The target is a glutathione-specific gamma-glutamylcyclotransferase from Alphaproteobacteria.

Target sequence: MPVFIPPQPRQGLARSTPCGFMPRGIYTSQHETTLPVLDRNMLAMGMGMLLARQDDPAIWLSSEAERAASLNAFLKYRPAGDIWVFGYGSLIWNPAIKTMDQCVARLSGWHRSFCLSMTAGRGTAAQPGLALGLDHGGDCLGIAYRIARQDVQSELSILWSREMLLGGYIPKWVEITDQDGHPVANAMTFVIDPSHRNYAGDLSTPAIIRRLATAAGSWGSAADYLFRTLTALRERQIHDAHLEKIGALVTSSLLCAGQV

Starting minibinder sequence: RTPEEKRAARHRLIMIEEARVFLEELMAWAAREGSAPELQRQAEELYEEVARVEREAEDDVDSDLLMRLIRRSIRLGKRVLAE

Predicted starting complex, target first:
Amino acid sequence: MPVFIPPQPRQGLARSTPCGFMPRGIYTSQHETTLPVLDRNMLAMGMGMLLARQDDPAIWLSSEAERAASLNAFLKYRPAGDIWVFGYGSLIWNPAIKTMDQCVARLSGWHRSFCLSMTAGRGTAAQPGLALGLDHGGDCLGIAYRIARQDVQSELSILWSREMLLGGYIPKWVEITDQDGHPVANAMTFVIDPSHRNYAGDLSTPAIIRRLATAAGSWGSAADYLFRTLTALRERQIHDAHLEKIGALVTSSLLCAGQV
Amino acid sequence: RTPEEKRAARHRLIMIEEARVFLEELMAWAAREGSAPELQRQAEELYEEVARVEREAEDDVDSDLLMRLIRRSIRLGKRVLAE
């Protein structure tokens, strides 16, 4: 259960609340639910692009032509048949694509991290947020989604309209396994580009917490992104100790800030 | 104009094109899905306004006008896609 939900009448956990109180309304869904939910149709229409322009009008965005060229180049190396997509962040709770199957999968050599700075979507130019990426090293448990071979072009185009819009990711073919280490597929995913201007892999933990607790953009708050991801991971029995620690620290920060 | 101002102007020209392309797709969606006639009319009218602004732009678009058109496009898109 997300920590975000419980704090109505009593703190059941006096453990990690640095301010020592919980004001009413700190978690009102009204503020967070007034932002658009980017569903499949909105992504297909390119609404994410217009929303990003509200947050940072000067931001560089990939063009539709650049995204199409990127996707076509990437698909030249696709495996035969159906395509698996490995999700490690918002794709787990908002895949927005048609899939035939899914499973918990492991990716070796990459770990989930808040390593992408966001000046739009989950932040603004004035108050940048963060998004998850796969950074080098370690391993990652996530959800692999199977896309029927006849749907690959259209469904990956939807993913590109979200994941490749702001830059900072590299699409990559990777080998994924089940939790026991047995091969599942040669899948695709989005890994971080550490040379991108928005790479944020060197942020300190306090800086990460501050951004996640305060940033919001037209796609929603950075905190909402974090807590939806944590909830989705927990529902799939995926434990990410680092993300759990970040979740606890962001919750504490929000409780202290809510005293306005 | 400074090089910084020229880059900003080019970005605004890209942004008005982005709005026009979005509205073109939105009109097609609204017609295909049978959206309320008023929503279809509003999409067509906003498309024509954005397209006109794009055609009449020389080397820049007024920033306030552009942001108003983008905001209107987003609001209309939400209404059409929610229906």

The effect of each change is inferred from how a model rates the predicted interface, so structures and outcomes alike are computed, not measured.

I70->V, in helix 3 of the binder, is computed to be unfavorable, and the starting design remains the baseline. I70 only grazes target L50 and R53, and valine makes similarly faint contact with target L50 and Q54. Valine is one methylene smaller and may fill the space less well, though such light contacts explain little.

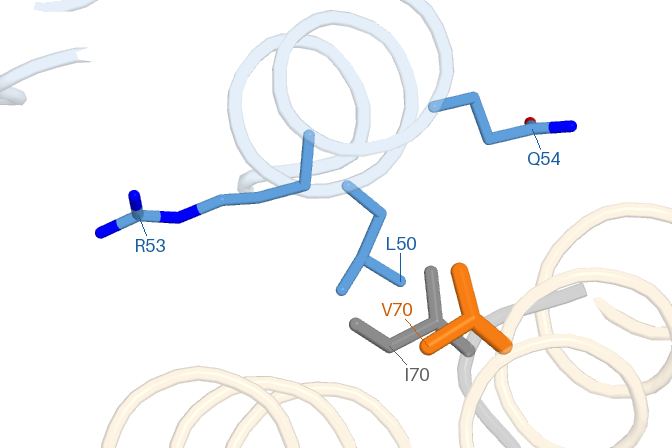
I70->V beside target L50, R53 and Q54, with the old side chain in gray, the new one in orange and target residues in blue. Only one of the repeated predictions is pictured each time, with dashes for its possible hydrogen bonds; a bond that most other predictions lack is treated as absent in the text.

M15->D, in helix 1, is computed to be favorable and becomes the baseline. Methionine lies against target R53 and P57, whereas aspartate forms a salt bridge with R53. Binder E18 gives up its own bridge to that arginine and hydrogen bonds to the backbone of target E64. Binder M67 and I70 also settle against target R53, while binder L81 loses contact with target N41. An acid at position 15 plausibly takes over the job of pairing with the arginine and frees E18 for another partner.

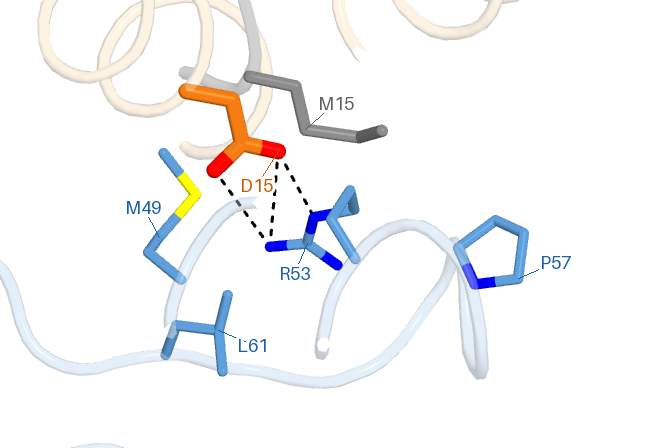
M15->D with target M49, R53, P57 and L61.

On the D15 baseline, I70->V is computed to be strongly unfavorable and is dropped. Here I70 rests on both target L50 and R53, and valine keeps only L50. Binder M67 shifts from target P57 to Q54, and binder K78 comes off target M47. The penalty may be larger than before because isoleucine now has more packing to lose.

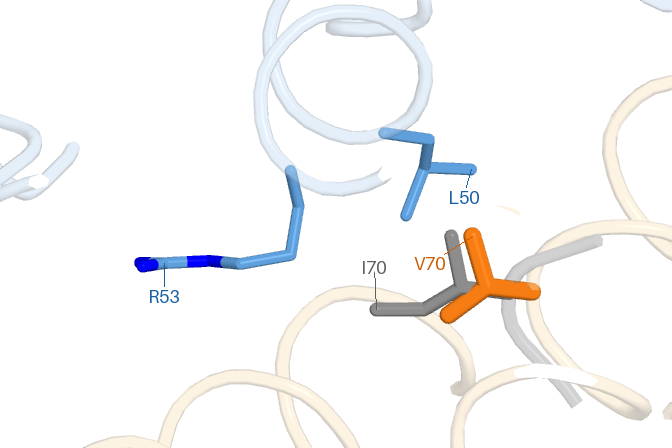
I70->V next to target L50 and R53.

The mutant I70->M is computed to be very unfavorable, so isoleucine stays. Methionine reaches the same target residues, L50 and R53, and binder M67 again trades target P57 for Q54. Reaching the arginine is evidently not enough. A flexible, unbranched chain may support its neighbors less well, but the contacts do not account for the size of the loss.

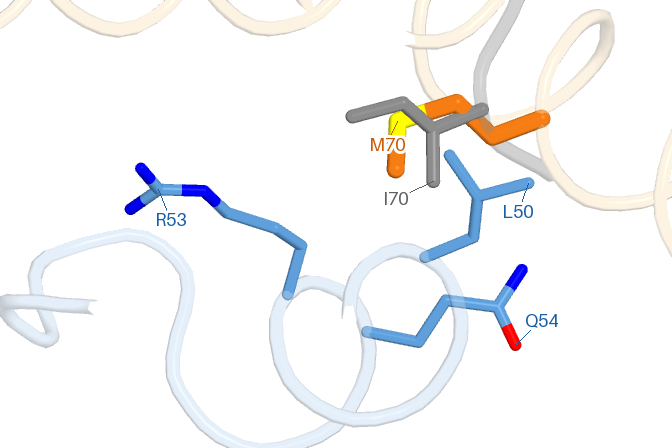
I70->M with target L50, R53 and Q54.

E18->S/E25->M/I74->V/L81->W, spread over helices 1 and 3, is computed to be unfavorable by a wide margin and is not kept. Serine loses the glutamate's hydrogen bond to the target E64 backbone and its packing with target S63, and only brushes target M49. The other changes look harmless: M25 sits more firmly on target M45, V74 still meets target L50, L51 and Q54, and W81 adds target M47 to M42 and M45. The short side chain at 18 is a reasonable suspect, although this mutant does not isolate it.

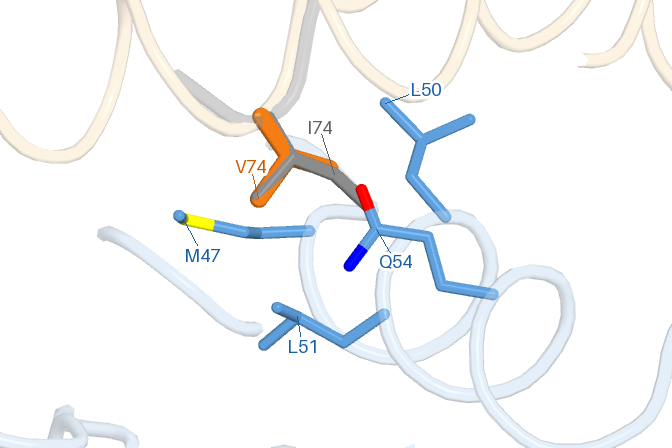
I74->V among target M47, L50, L51 and Q54.

Together, D15->L/E18->G/E25->Q/S73->N are computed to be strongly unfavorable, and the baseline stands. The model cannot place this mutant reliably, so there are no new contacts to read. In the baseline, E25 and S73 only skim target M45 and L50, respectively, while D15 pairs with target R53 and E18 bonds to the target E64 backbone. Removing both of those anchoring carboxylates is a likely cause, and glycine may also loosen helix 1.

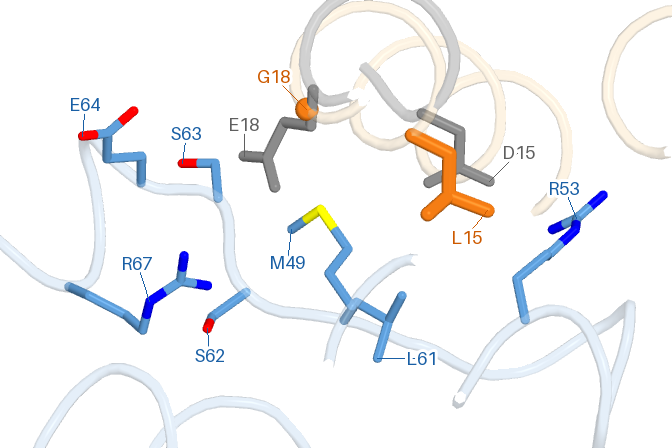
D15->L and E18->G with target M49, R53, L61 to E64, and R67.

H11->L, in helix 1, is computed to be highly unfavorable and is discarded. Histidine leans on W60 in a target loop. Leucine keeps that contact and adds target A58, whose backbone also gains a hydrogen bond from binder R7, while binder M67 moves from target P57 to Q54. The added contacts do not explain the result. One possibility is that a purely nonpolar side chain is a poor neighbor for the loop's backbone and the charge of target R53.

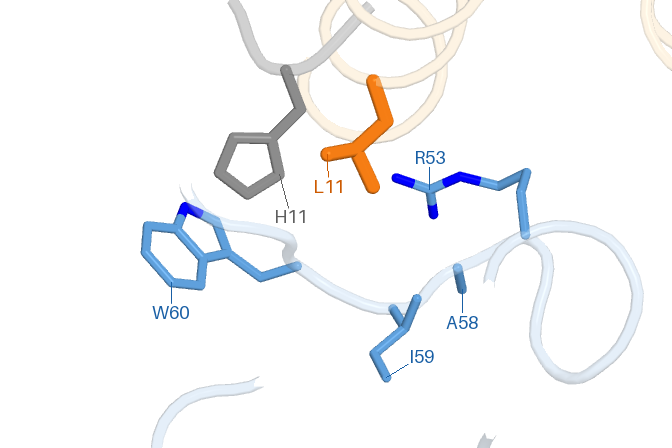
H11->L near target R53, A58, I59 and W60.

For L26->K, also in helix 1, the computed effect is strongly unfavorable, and leucine is retained. L26 makes only glancing contact with target M45, and the mutant has no dependable placement on the target. Leucine may matter mainly for the binder's own helix packing, or a charge at this spot may be poorly tolerated beside the target's methionines.

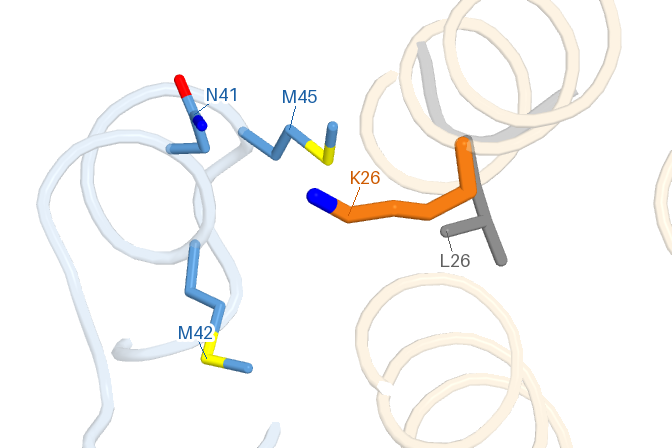
L26->K, laid onto the baseline's pose, with target N41, M42 and M45.

H11->Q is computed to be favorable, and Q11 joins D15 in the baseline. In place of histidine's packing against target W60, glutamine lightly touches target R53, I59, W60 and L61. Binder E18 also loses its packing with target M49. No strong new contact explains the gain, but a flexible, neutral amide may suit this partly polar site better than either a ring or leucine.

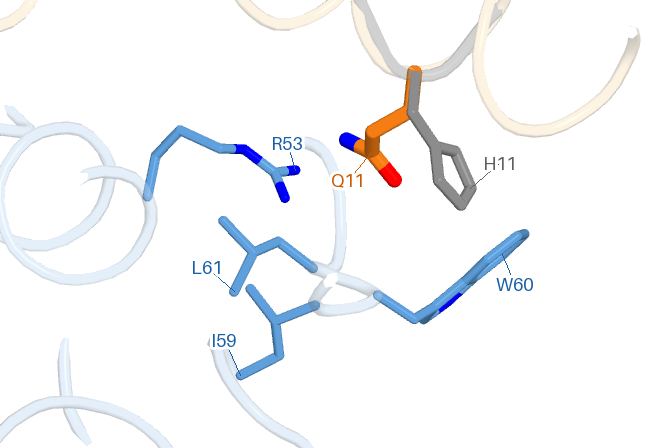
H11->Q with target R53, I59, W60 and L61.

The charge reversal E18->R is computed to be very unfavorable and is not carried forward. Glutamate's hydrogen bond to the target E64 backbone gives way to bonds with the backbone of target L61 and S62, along with packing against target M49 and L61. However, the new positive charge sits close to target R53, and binder K78 loses target M47. Repulsion between the arginines probably outweighs the added contacts.

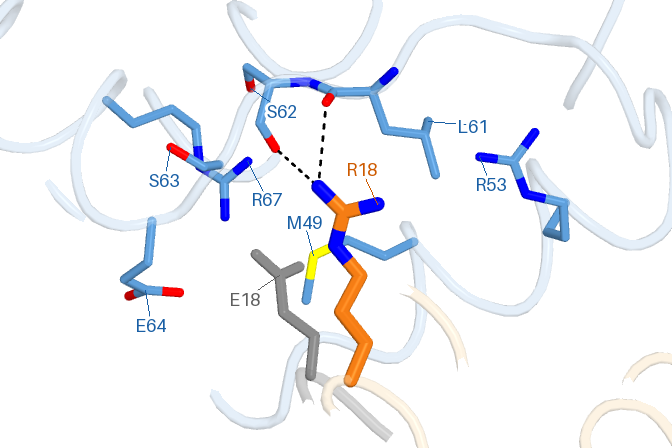
E18->R among target M49, R53, L61 to E64, and R67.

D64->E, in the binder's helix 3, is computed to be roughly neutral, and the baseline keeps D64. Neither acid makes a lasting contact with the target, which fits the indifference to a slightly longer side chain of the same charge.

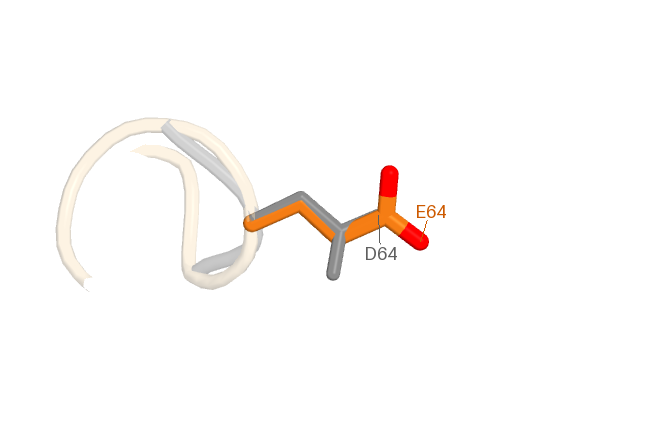
Binder D64->E, with the old binder laid onto the new pose and no target residue near enough to draw.

Q11->F/F22->D/I70->F/I74->R is computed to be strongly unfavorable, leaving the baseline as it is. No trustworthy bound arrangement emerges. In the baseline, F22 lies on target M45, M47 and L50, and I74 on target L50, L51 and Q54, so the mutant puts charges where a largely hydrophobic patch is covered. It also brings bulky rings to positions 11 and 70, both near target R53. Burying charge is usually costly, but the blame cannot be divided among these changes.

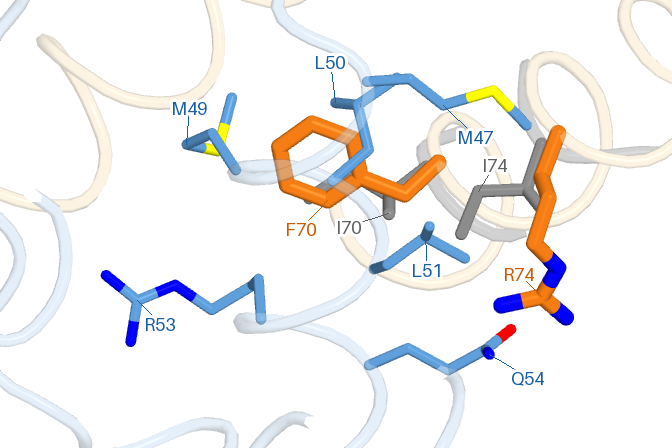
I74->R and I70->F, laid onto the baseline's pose, with target M47, M49, L50, L51, R53 and Q54.

A9->G/Q11->H/I14->T/D15->M, all in helix 1, is computed to be unfavorable and is set aside. Positions 11 and 15 return to their starting residues. H11 hydrogen bonds to target R53 and the P57 backbone and touches target A58, while M15 exchanges the salt bridge for packing with target R53 and P57. Binder E18 swings back from the target E64 backbone to R53, supporting the idea that position 15 decides its partner. T14 loses isoleucine's contact with target S63, and G9, off the interface, may weaken the helix. Undoing the earlier gains could be enough to explain the outcome.

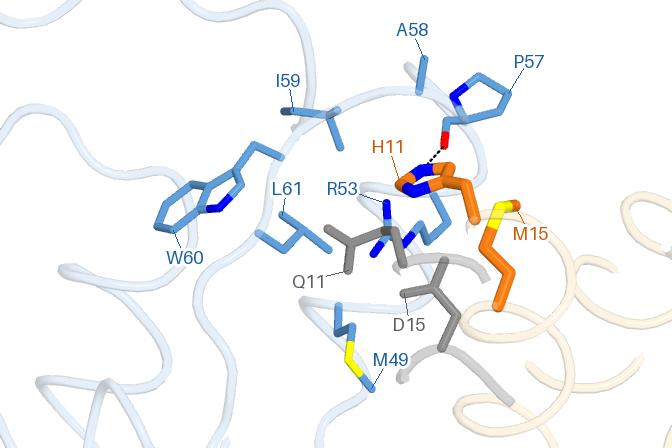
Q11->H and D15->M with target M49, R53 and P57 to L61.

With I70->Y, the computed effect is highly unfavorable, and the baseline is unchanged. Isoleucine fits against target L50 and R53, whereas the tyrosine mutant cannot be positioned with confidence. A large ring with a polar tip is probably more than this space can hold.

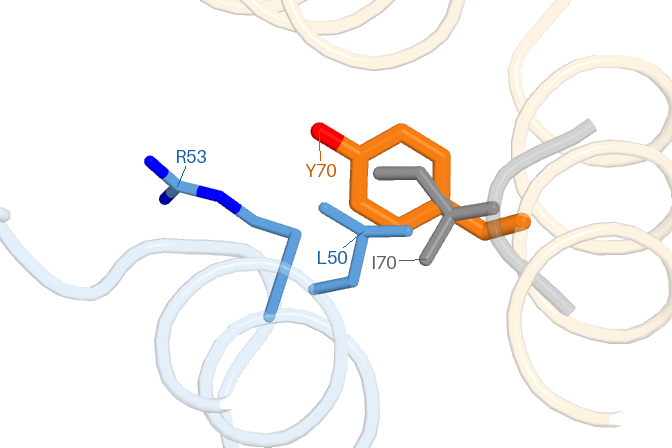
I70->Y beside target L50 and R53.

I14->R/R71->F/K78->R/L81->A is computed to be unfavorable by a large margin, and none of it is kept. R14 only skims target L61 and S63, where isoleucine rests on S63, and F71 stays as marginal to target Q54 as R71 is. Toward the end of helix 3, R78 leaves target M47 to hydrogen bond with the target S218 backbone. A81 loses target M45 and scarcely reaches M42. Binder W29 and I74 pick up target M42 and M47, respectively. Thinner cover of the methionines by positions 78 and 81 is a plausible cause, though neither change is tested alone.

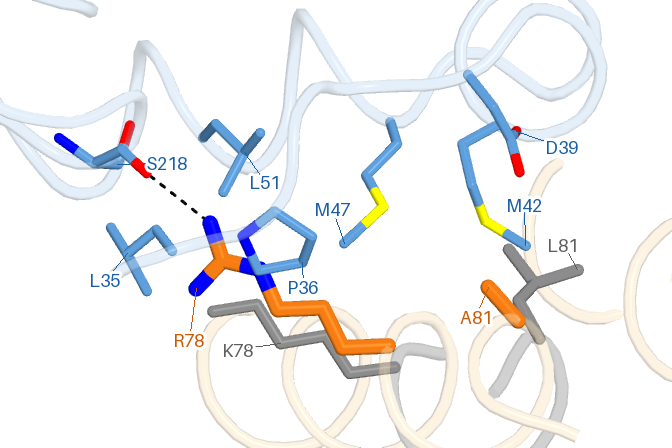
K78->R and L81->A with nearby target residues, including M42, M47, L51 and S218.

R1->M/I14->N/E25->K/I70->V is computed to be favorable and becomes the baseline. K25 keeps the packing with target M45 and adds a hydrogen bond to the target A44 backbone, which suits an amine able to donate to a carbonyl. N14 maintains the contact with target S63, and position 1, in a loop, stays off the interface. Binder Q11 now hydrogen bonds to target R53 and rests on target W60, and binder E18 regains target M49. V70 keeps target L50 but loses R53. Since valine alone is computed to be unfavorable on both earlier baselines where it is tried, the other changes or the presence of Q11 probably compensate for it, but no single change can be credited.

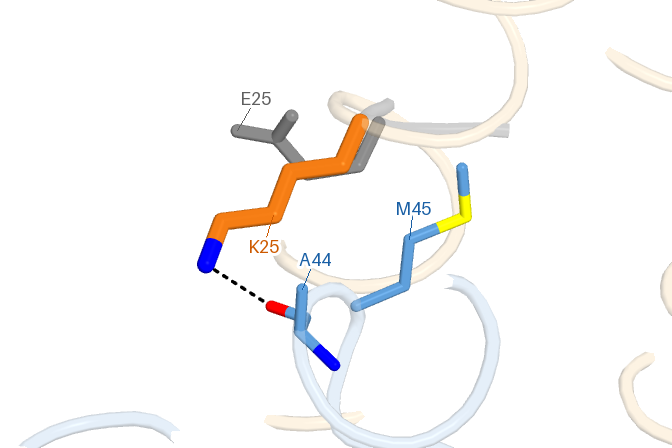
E25->K with target A44 and M45.

This last mutant is the best design overall and is computed to be far more favorable than the start. It carries R1->M/H11->Q/I14->N/M15->D/E25->K/I70->V, and its interface is predicted with confidence.

Final sequence: MTPEEKRAARQRLNDIEEARVFLEKLMAWAAREGSAPELQRQAEELYEEVARVEREAEDDVDSDLLMRLVRRSIRLGKRVLAE

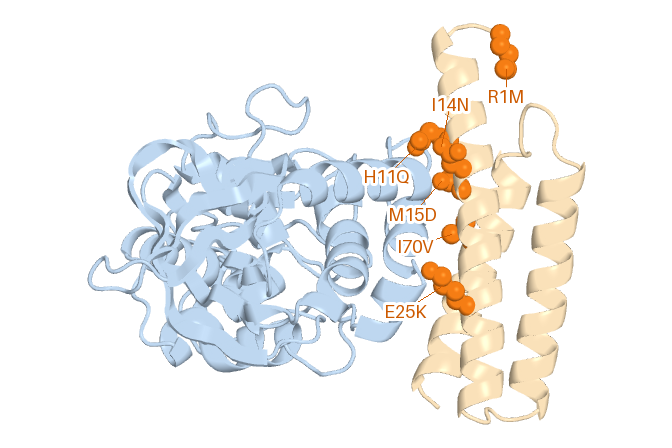
The whole final complex, with the target in pale blue, the binder in pale orange and side chains that differ from the start as orange spheres.

Against this target, the predictions favor a binder with polar side chains around target R53 and the following loop, and nonpolar cover over the methionine-rich helical surface. On the polar side, the best-supported choices are aspartate at binder position 15, which pairs with target R53, and glutamine at 11, which in the final model hydrogen bonds to target R53 and the L61 backbone. Each is computed to be favorable as a single change. Glutamate at 18 reaches the target E64 backbone and forms a salt bridge with target R67, and every mutant that replaces it is computed to be strongly unfavorable.

On the nonpolar side, the favored design keeps binder F22 and I74 over target M47 and L50, with binder F22, W29 and L81 around target M45. Binder M67 lies against target R53 and P57. Lysines fit at binder positions 25 and 78, where their long chains can lie along target M45 and M47. These roles rest on modelled contacts and combined changes. Position 70 appears to want a compact, branched side chain against target L50: isoleucine is preferred in every single-change comparison, and valine succeeds only in combination.

The predictions argue against a positive charge at binder position 18, leucine at 11, lysine at 26, and methionine or tyrosine at 70. Less directly, they also argue against charges at 22 and 74 and against trimming the side chains at 18 or 81. Extra contacts alone are a poor guide, since several mutants gain them and are still computed to be strongly unfavorable.